# Changing an antibody Fv against a bAvd family protein

The target is a diversity-generating retroelement protein of the bAvd family, from Hyellaceae.

Target sequence: MQDFTQLKVWQKAHSFTVNLYKMTADFPSEEKFGLTNQIRRASVSIESNLAEGCGRNGDFGRSTFAGNPQITPSEFSRFVDLAQGSAYEVRCQLFIARDLGYLSVDKFDLLVGKIDEISRMMIAFQKKLKADS

Starting heavy (H:) and light (L:) chains, each numbered sequentially: VH: EVQLVESGGGLVQPGGSLRLSCAASGYTFTDHDINWVRQAPGKGLEWVGRIDPKDGTTQYSGKFKGRFTISADTSKNTAYLQMNSLRAEDTAVYYCARDDRFLLGVMEVWGQGTLVTVSS VL: DIQMTQSPSSLSASVGDRVTITCRSSQSLSDSNGNSFLEWYQQKPGKAPKLLIYKTSNLQSGVPSRFSGSGSGTDFTLTISSLQPEDFATYYCFQSSPNTGTFGQGTKVEIK

The two are predicted to dock like this:
Amino acid sequence: MQDFTQLKVWQKAHSFTVNLYKMTADFPSEEKFGLTNQIRRASVSIESNLAEGCGRNGDFGRSTFAGNPQITPSEFSRFVDLAQGSAYEVRCQLFIARDLGYLSVDKFDLLVGKIDEISRMMIAFQKKLKADS
Amino acid sequence: EVQLVESGGGLVQPGGSLRLSCAASGYTFTDHDINWVRQAPGKGLEWVGRIDPKDGTTQYSGKFKGRFTISADTSKNTAYLQMNSLRAEDTAVYYCARDDRFLLGVMEVWGQGTLVTVSS
Amino acid sequence: DIQMTQSPSSLSASVGDRVTITCRSSQSLSDSNGNSFLEWYQQKPGKAPKLLIYKTSNLQSGVPSRFSGSGSGTDFTLTISSLQPEDFATYYCFQSSPNTGTFGQGTKVEIK
Repeated sequence: MQDFTQLKVWQKAHSFTVNLYKMTADFPSEEKFGLTNQIRRASVSIESNLAEGCGRNGDFGRSTFAGNPQITPSEFSRFVDLAQGSAYEVRCQLFIARDLGYLSVDKFDLLVGKIDEISRMMIAFQKKLKADS
Repeated sequence: EVQLVESGGGLVQPGGSLRLSCAASGYTFTDHDINWVRQAPGKGLEWVGRIDPKDGTTQYSGKFKGRFTISADTSKNTAYLQMNSLRAEDTAVYYCARDDRFLLGVMEVWGQGTLVTVSS
Repeated sequence: DIQMTQSPSSLSASVGDRVTITCRSSQSLSDSNGNSFLEWYQQKPGKAPKLLIYKTSNLQSGVPSRFSGSGSGTDFTLTISSLQPEDFATYYCFQSSPNTGTFGQGTKVEIK
């Protein structure tokens, strides 16, 4: 049902995305289709790629109950790479938001701290996946 | 060697409070969630809740929400279970257990347990 | 919340027997890809539980290959292919999805 929900880094990414939506709700309306949209999409991409890595078999769309091939650690690692790229994009956009005055220093520090934690978790997870492949 | 050691159990009267400790060693404390699990004498296992020591995020079984509080002190590599308004049915051995680094609920390492007896 | 029901509550068996324990959840534990997150724990009297199986069918390191897990949806099985003297214990299933943990009530395996 929800194998990615048992993955700790997915839970952290999901919580981050929810907080980001709340903290970007007060961004200027002229950013609705600009920075606000871009940072939210990048944040959603983190957790979506992690979920996709959990859910795919070797052909990226099928698994069977009878124990047919699931996604390999190497294939999962590719989705972690994509998630990591999106985390770096969010990090960049947080600096933009701070320097434009959309985020207070305290909110910026909180969000950067959380995205950096997610990035470190993904690096460690990827190392485990490569050791297992 | 990874170890978890519970302490702080003992005899307490109904309505009282008690704080259990789970001292962790042999690994990076903030890399793994800590669960509390209890077992009443002659009964099955019951999950109480867990904490992520890195940021203090907790989850609780609905049965214990409001009376029990889980916390962690990263400077001491110790998780805590604060139990308030204790009742006779809270008499149990309380275990702490560490999750796998990446999977929640996969409790790889367990402490020995500490007995809490709630009796007048 | 998800309820977990084990069957049987207890059983008696002899060394060498094949033992099957079932666990049923009140809601599906399988994702759309058929993956399920259910753990099995073993507990001997006076000892802490020990992880045997994670994610339905994966054997924890150091656990003998006579233990196996299977299942999907709401129905899960722990099998001991040839019971050994050290396997007389109580067995628990456990799930922690969507974010709260639930143990089954336990199955006690006793010497016949």

All structures and effects on binding described here were predicted, not measured.

## Trial 1: H:Val106 to Asn

Changing H:Val106 to Asn, in CDR-H3, was predicted to be severely damaging, and the starting design remained the parent sequence. The valine had only grazed target Gln6, yet with asparagine the antibody could no longer be placed reliably on the target. So faint a contact hardly explains the loss. The position may need a hydrophobic side chain to support the loop's shape.

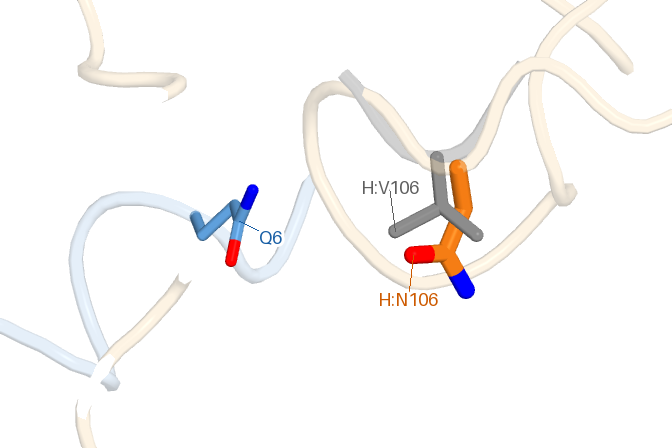
H:Val106 to Asn near target Gln6, with the variant laid onto the parent's pose (old side chain gray, new one orange, target residues blue). The close-ups each come from a single predicted structure, whose polar contacts are dashed; the description keeps to bonds found in a majority of the models.

## Trial 2: L:Ser28 to Leu and L:Ser32 to Tyr

Together, L:Ser28 to Leu and L:Ser32 to Tyr were expected neither to help nor to hurt, and were not kept. Both CDR-L1 serines had brushed target Met1, and neither larger replacement found a lasting partner. The antibody moved on the target, losing the contact of L:Asp31 with Met1 and the hydrogen bond from L:Asn35 to target Asp3. A possible repulsion between H:Asp55 and target Glu117 also disappeared, perhaps offsetting those losses.

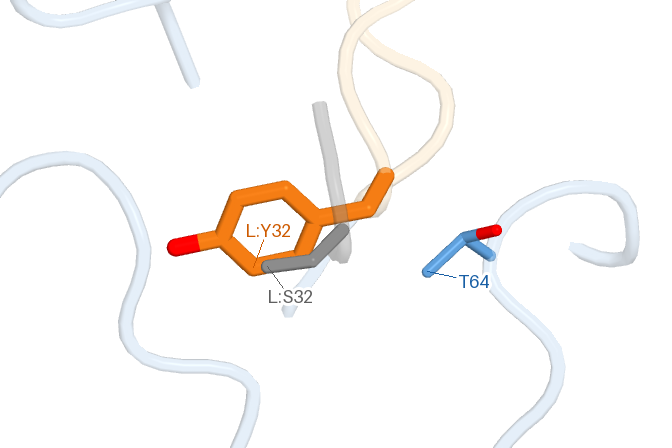
L:Ser32 to Tyr, shown with target Thr64.

## Trial 3: H:Thr30 to Ser, L:Ser30 to Phe and L:Ser96 to Ala

The combination of H:Thr30 to Ser, L:Ser30 to Phe and L:Ser96 to Ala was predicted to be tolerated without benefit, so the parent sequence stood. H:Ser30 in CDR-H1 stayed at the fringe of target Lys8. In CDR-L1, L:Phe30 rested against target Met1 and Gln2, which serine had only skimmed, while L:Asp31 lost its hold on Met1. L:Ala96 in CDR-L3 gained a backbone hydrogen bond to target Gln6. The new contacts thus brought no net gain.

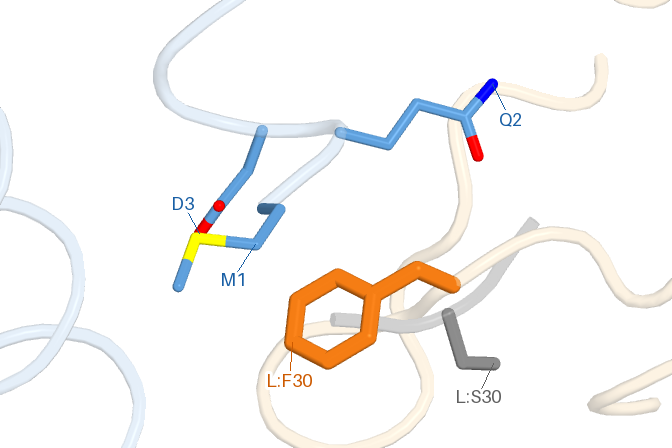
L:Ser30 to Phe beside target Met1, Gln2 and Asp3.

## Trial 4: H:Asp100 to His and L:Asp31 to Ser

Changing H:Asp100 to His and L:Asp31 to Ser was expected to help, and the variant became the parent sequence. Position 100 in CDR-H3 had no consistent target contact before or after. L:Asp31 had lain against target Met1, but also close to the like charge of target Asp3; the neutral serine touched both only lightly.

In CDR-H2, H:Asp52 and H:Asp55 were no longer close to target Glu117, nor H:Lys54 to target Arg120. Reduced charge repulsion is a plausible explanation, although neither change was tested alone.

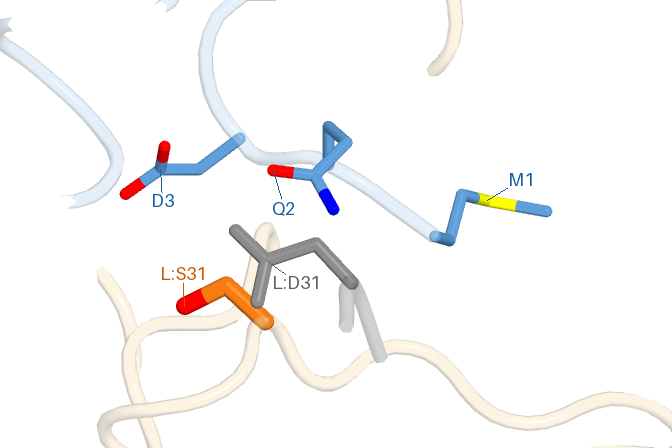
L:Asp31 to Ser beside target Met1, Gln2 and Asp3.

## Trial 5: H:Asp52 to Glu, L:Ser28 to Phe and L:Ser96 to Asn

A variant with H:Asp52 to Glu, L:Ser28 to Phe and L:Ser96 to Asn was expected to hurt binding and was discarded. H:Asp52 had formed salt bridges with target Lys8 and Lys12. The longer glutamate kept only Lys12 and approached the negative Glu117. L:Phe28 lost serine's faint contact with target Met1, and L:Asn96 remained marginal to target Gln6.

The binding orientation altered, and although H:Asp99 now paired with Lys8, the like-charge approaches of H:Lys54 and H:Asp55 returned. Aspartate's shorter reach may suit the lysine pair better, but the light-chain changes could share the blame.

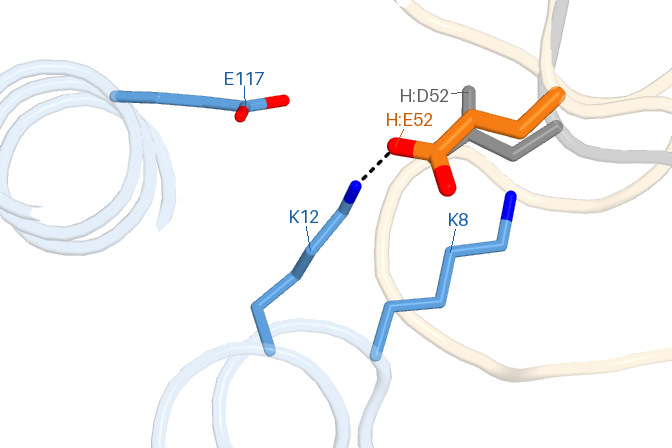
H:Asp52 to Glu among target Lys8, Lys12 and Glu117.

## Trial 6: H:Lys54 to Asp, H:Thr57 to Asp and H:Leu104 to Ile

Making H:Lys54 to Asp, H:Thr57 to Asp and H:Leu104 to Ile together was predicted to be advantageous, and all three were carried forward. In CDR-H2, reversing the charge at position 54 exchanged a salt bridge with target Glu117 for one with target Arg120. H:Asp57 formed salt bridges with target Lys12 and Lys114, where threonine had merely grazed Lys12, and H:Asp55 also engaged Lys114. The apparent cost was that H:Asp52, H:Asp54 and H:Asp55 all lay near Glu117.

In CDR-H3, H:Ile104 retained leucine's packing against target Gln6, Lys8 and Gln11 and its backbone-to-backbone hydrogen bond with Gln6, but lost another hydrogen bond to that residue. Matching an acidic loop to a mostly basic surface may explain the gain, though no change was isolated.

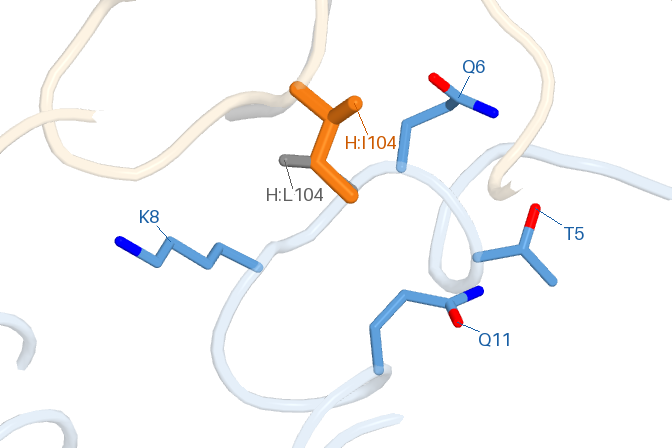
H:Leu104 to Ile beside target Thr5, Gln6, Lys8 and Gln11.

## Trial 7: L:Ser28 to Ala

The change of L:Ser28 to Ala was predicted to be neutral and was not adopted. Neither residue made a lasting target contact, so the hydroxyl group appeared dispensable.

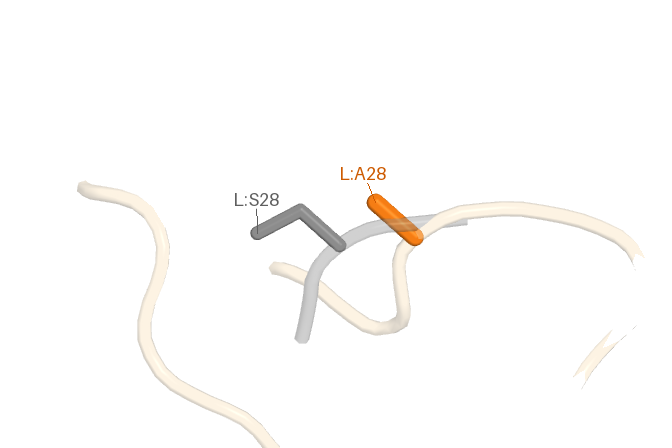
L:Ser28 to Ala, with no target residue near enough to draw.

## Trial 8: L:Ser32 to His

Changing L:Ser32 to His was expected to make little difference, and the parent sequence was retained. Histidine lost serine's slight contact with target Met1. Elsewhere, H:Leu103 and L:Lys55 settled against target Gln6, and L:Phe37 against target Thr5, with no evident benefit.

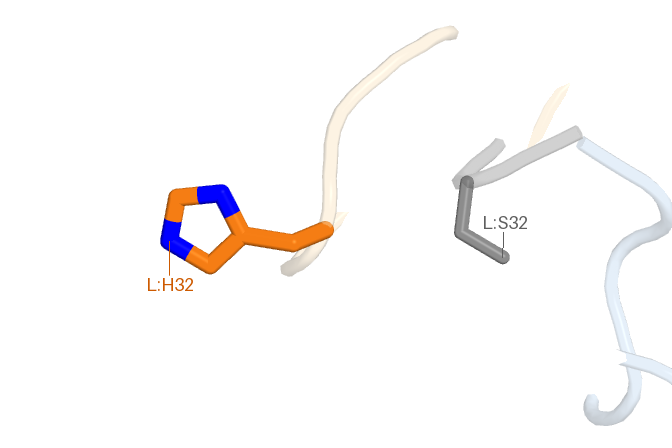
L:Ser32 to His, with the parent laid onto the new pose and no target residue near enough to draw.

## Trial 9: H:Phe102 to Met, L:Asn33 to Lys and L:Lys55 to Val

The set of H:Phe102 to Met, L:Asn33 to Lys and L:Lys55 to Val was expected to hurt badly and was rejected. In the parent, H:Phe102 of CDR-H3 nestled against target Phe65, Ala124, Phe125 and Lys128, while its backbone hydrogen-bonded to that of target Lys8. L:Asn33 in CDR-L1 hydrogen-bonded to target Asp3, and L:Lys55 in CDR-L2 had no regular partner.

The variant gave no dependable binding arrangement, so its contacts could not be read. A flexible methionine may fill this largely hydrophobic site less well than a flat aromatic ring, but the other changes may also have contributed.

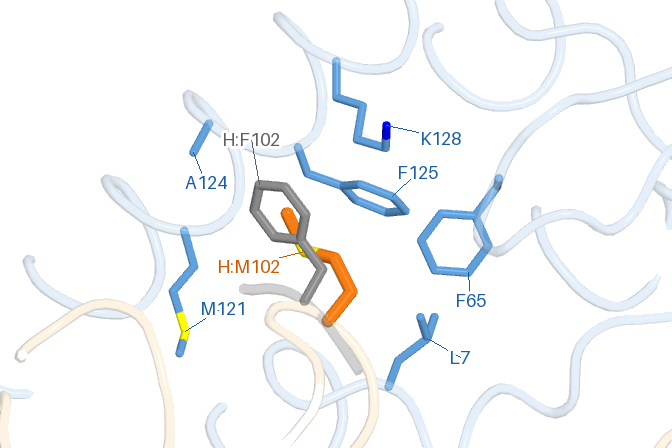
H:Phe102 to Met among target Leu7, Phe65, Met121, Ala124, Phe125 and Lys128.

## Trial 10: H:Val106 to Leu

On its own, H:Val106 to Leu was predicted to be advantageous, and it entered the parent sequence. Neither side chain consistently touched the target, so contacts do not explain the gain. Taken with the asparagine in trial 1, the result suggests a structural role, in which a larger hydrophobic residue may support CDR-H3 better.

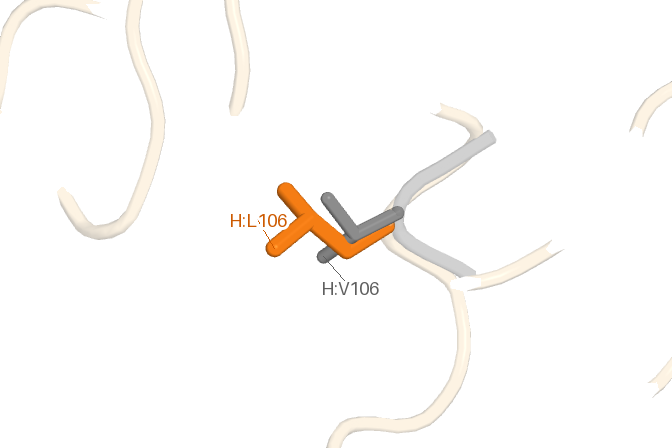
H:Val106 to Leu, with no target residue near enough to draw.

## Trial 11: H:Ile104 to Gly

Changing H:Ile104 to Gly was predicted to be highly damaging, and isoleucine was kept. Glycine preserved the backbone hydrogen bond with target Gln6 but gave up the packing against target Lys8 and Gln11. L:Pro98 also lost contact with Gln11, and a new hydrogen bond from L:Ser96 to Gln6 did not compensate. Removing the side chain probably left a gap and made the loop more flexible.

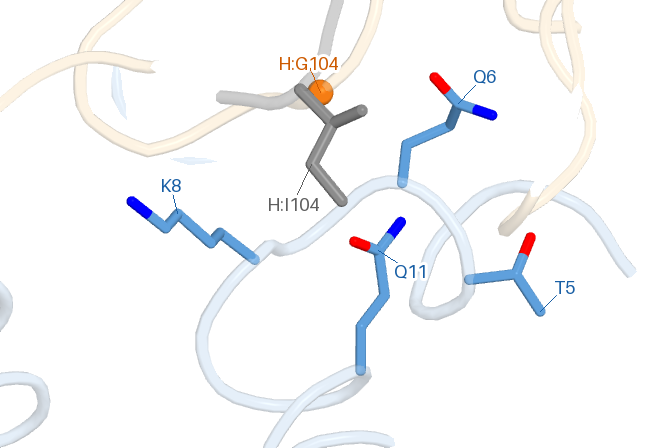
H:Ile104 to Gly beside target Thr5, Gln6, Lys8 and Gln11.

## Trial 12: H:Ile104 to Pro

The change of H:Ile104 to Pro was expected to hurt, and it was set aside. Proline, which has no backbone NH to donate, still lay against target Lys8 but lost the hydrogen bond with Gln6 and the contact with Gln11. The antibody repositioned, bringing H:Leu103 to target Phe65 and L:Tyr54 to target Ala66. The predicted penalty was smaller than for glycine, perhaps because the ring preserved some packing.

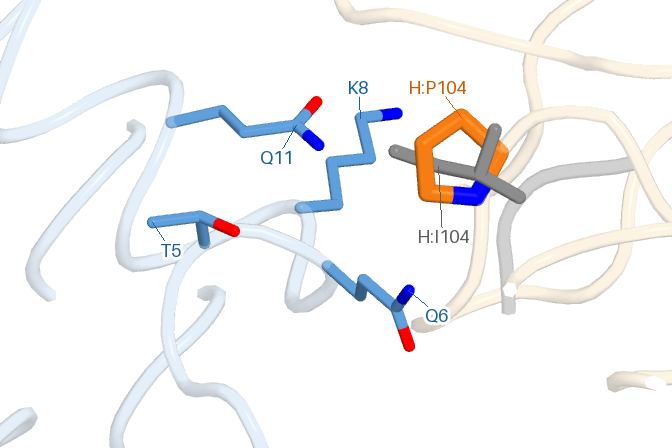
H:Ile104 to Pro beside target Thr5, Gln6, Lys8 and Gln11.

## Trial 13: L:Phe37 to Trp

Changing L:Phe37 to Trp, in CDR-L1, was predicted to be tolerated but no better, leaving the parent sequence in place. Phenylalanine had contacted target Gln2, Asp3 and Gln6, with a backbone hydrogen bond to Gln2. The bulkier tryptophan kept only Gln6, and L:Asn33 lost contact with Asp3. New interactions around target Gly61 and Arg62, including a salt bridge from H:Glu108 to the arginine, may have balanced these losses.

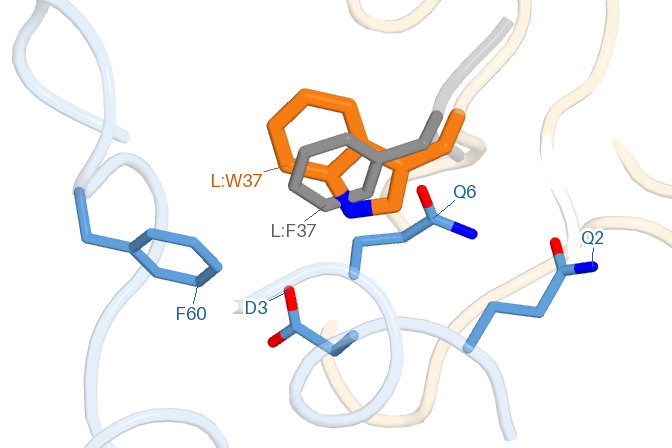
L:Phe37 to Trp beside target Gln2, Asp3, Gln6 and Phe60.

## Trial 14: L:Ser32 to Lys

No real effect was expected from L:Ser32 to Lys, and it was not kept. Lysine reached target Met1, which serine had not reliably done, but formed no salt bridge with target Asp3. L:Asn33 again lost its contact with Asp3. As with tyrosine and histidine, the side chain here seemed to matter little.

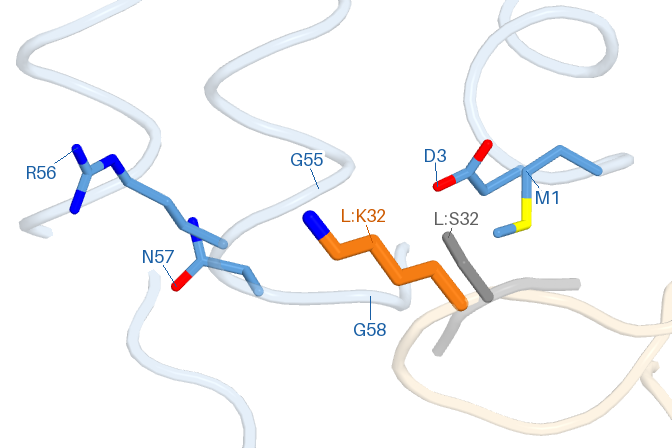
L:Ser32 to Lys, shown with target Met1, Asp3, Gly55, Arg56, Asn57 and Gly58.

## The final design

The best design was the one from trial 10: VH: EVQLVESGGGLVQPGGSLRLSCAASGYTFTDHDINWVRQAPGKGLEWVGRIDPDDGDTQYSGKFKGRFTISADTSKNTAYLQMNSLRAEDTAVYYCARDHRFLIGLMEVWGQGTLVTVSS VL: DIQMTQSPSSLSASVGDRVTITCRSSQSLSSSNGNSFLEWYQQKPGKAPKLLIYKTSNLQSGVPSRFSGSGSGTDFTLTISSLQPEDFATYYCFQSSPNTGTFGQGTKVEIK

It carried H:Lys54 to Asp, H:Thr57 to Asp, H:Asp100 to His, H:Leu104 to Ile, H:Val106 to Leu and L:Asp31 to Ser. It was predicted to be a large improvement on the start, with moderate confidence in the modelled interface.

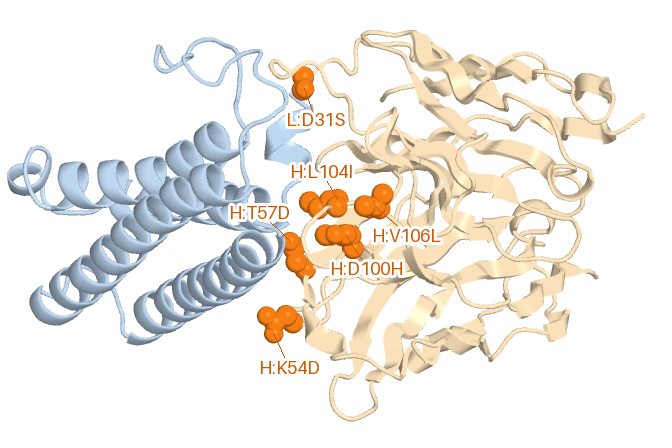
The final complex, with the target pale blue, the binder pale orange and side chains that differ from the start as orange spheres.

## What this target wants from a binder

The predictions favored acidic side chains facing the target's basic helical surface. In the final model, H:Asp33 and H:Asp52 paired with Lys8; H:Asp52, H:Asp55 and H:Asp57 with Lys12; H:Asp55 with Lys114; and H:Asp54 with Arg120. Target Glu117 remained a possible source of repulsion, and the variant that lengthened H:Asp52 to glutamate fared worse.

In CDR-H3, they favored an aromatic H:Phe102 against target Ala124, Phe125 and Lys128, although this position was never changed alone. Position 104 called for a branched hydrophobic residue that covers target Lys8 and Gln11 while its backbone bonds to Gln6, and glycine and proline are best avoided there. Position 106 preferred leucine, and polar asparagine was strongly disfavored.

The light chain covered the target's N-terminus, where the predictions were consistent with a neutral residue at L:31 beside target Asp3 and an aromatic one at L:37. Larger side chains at L:28, L:30 and L:32 brought no predicted gain in the variants tried.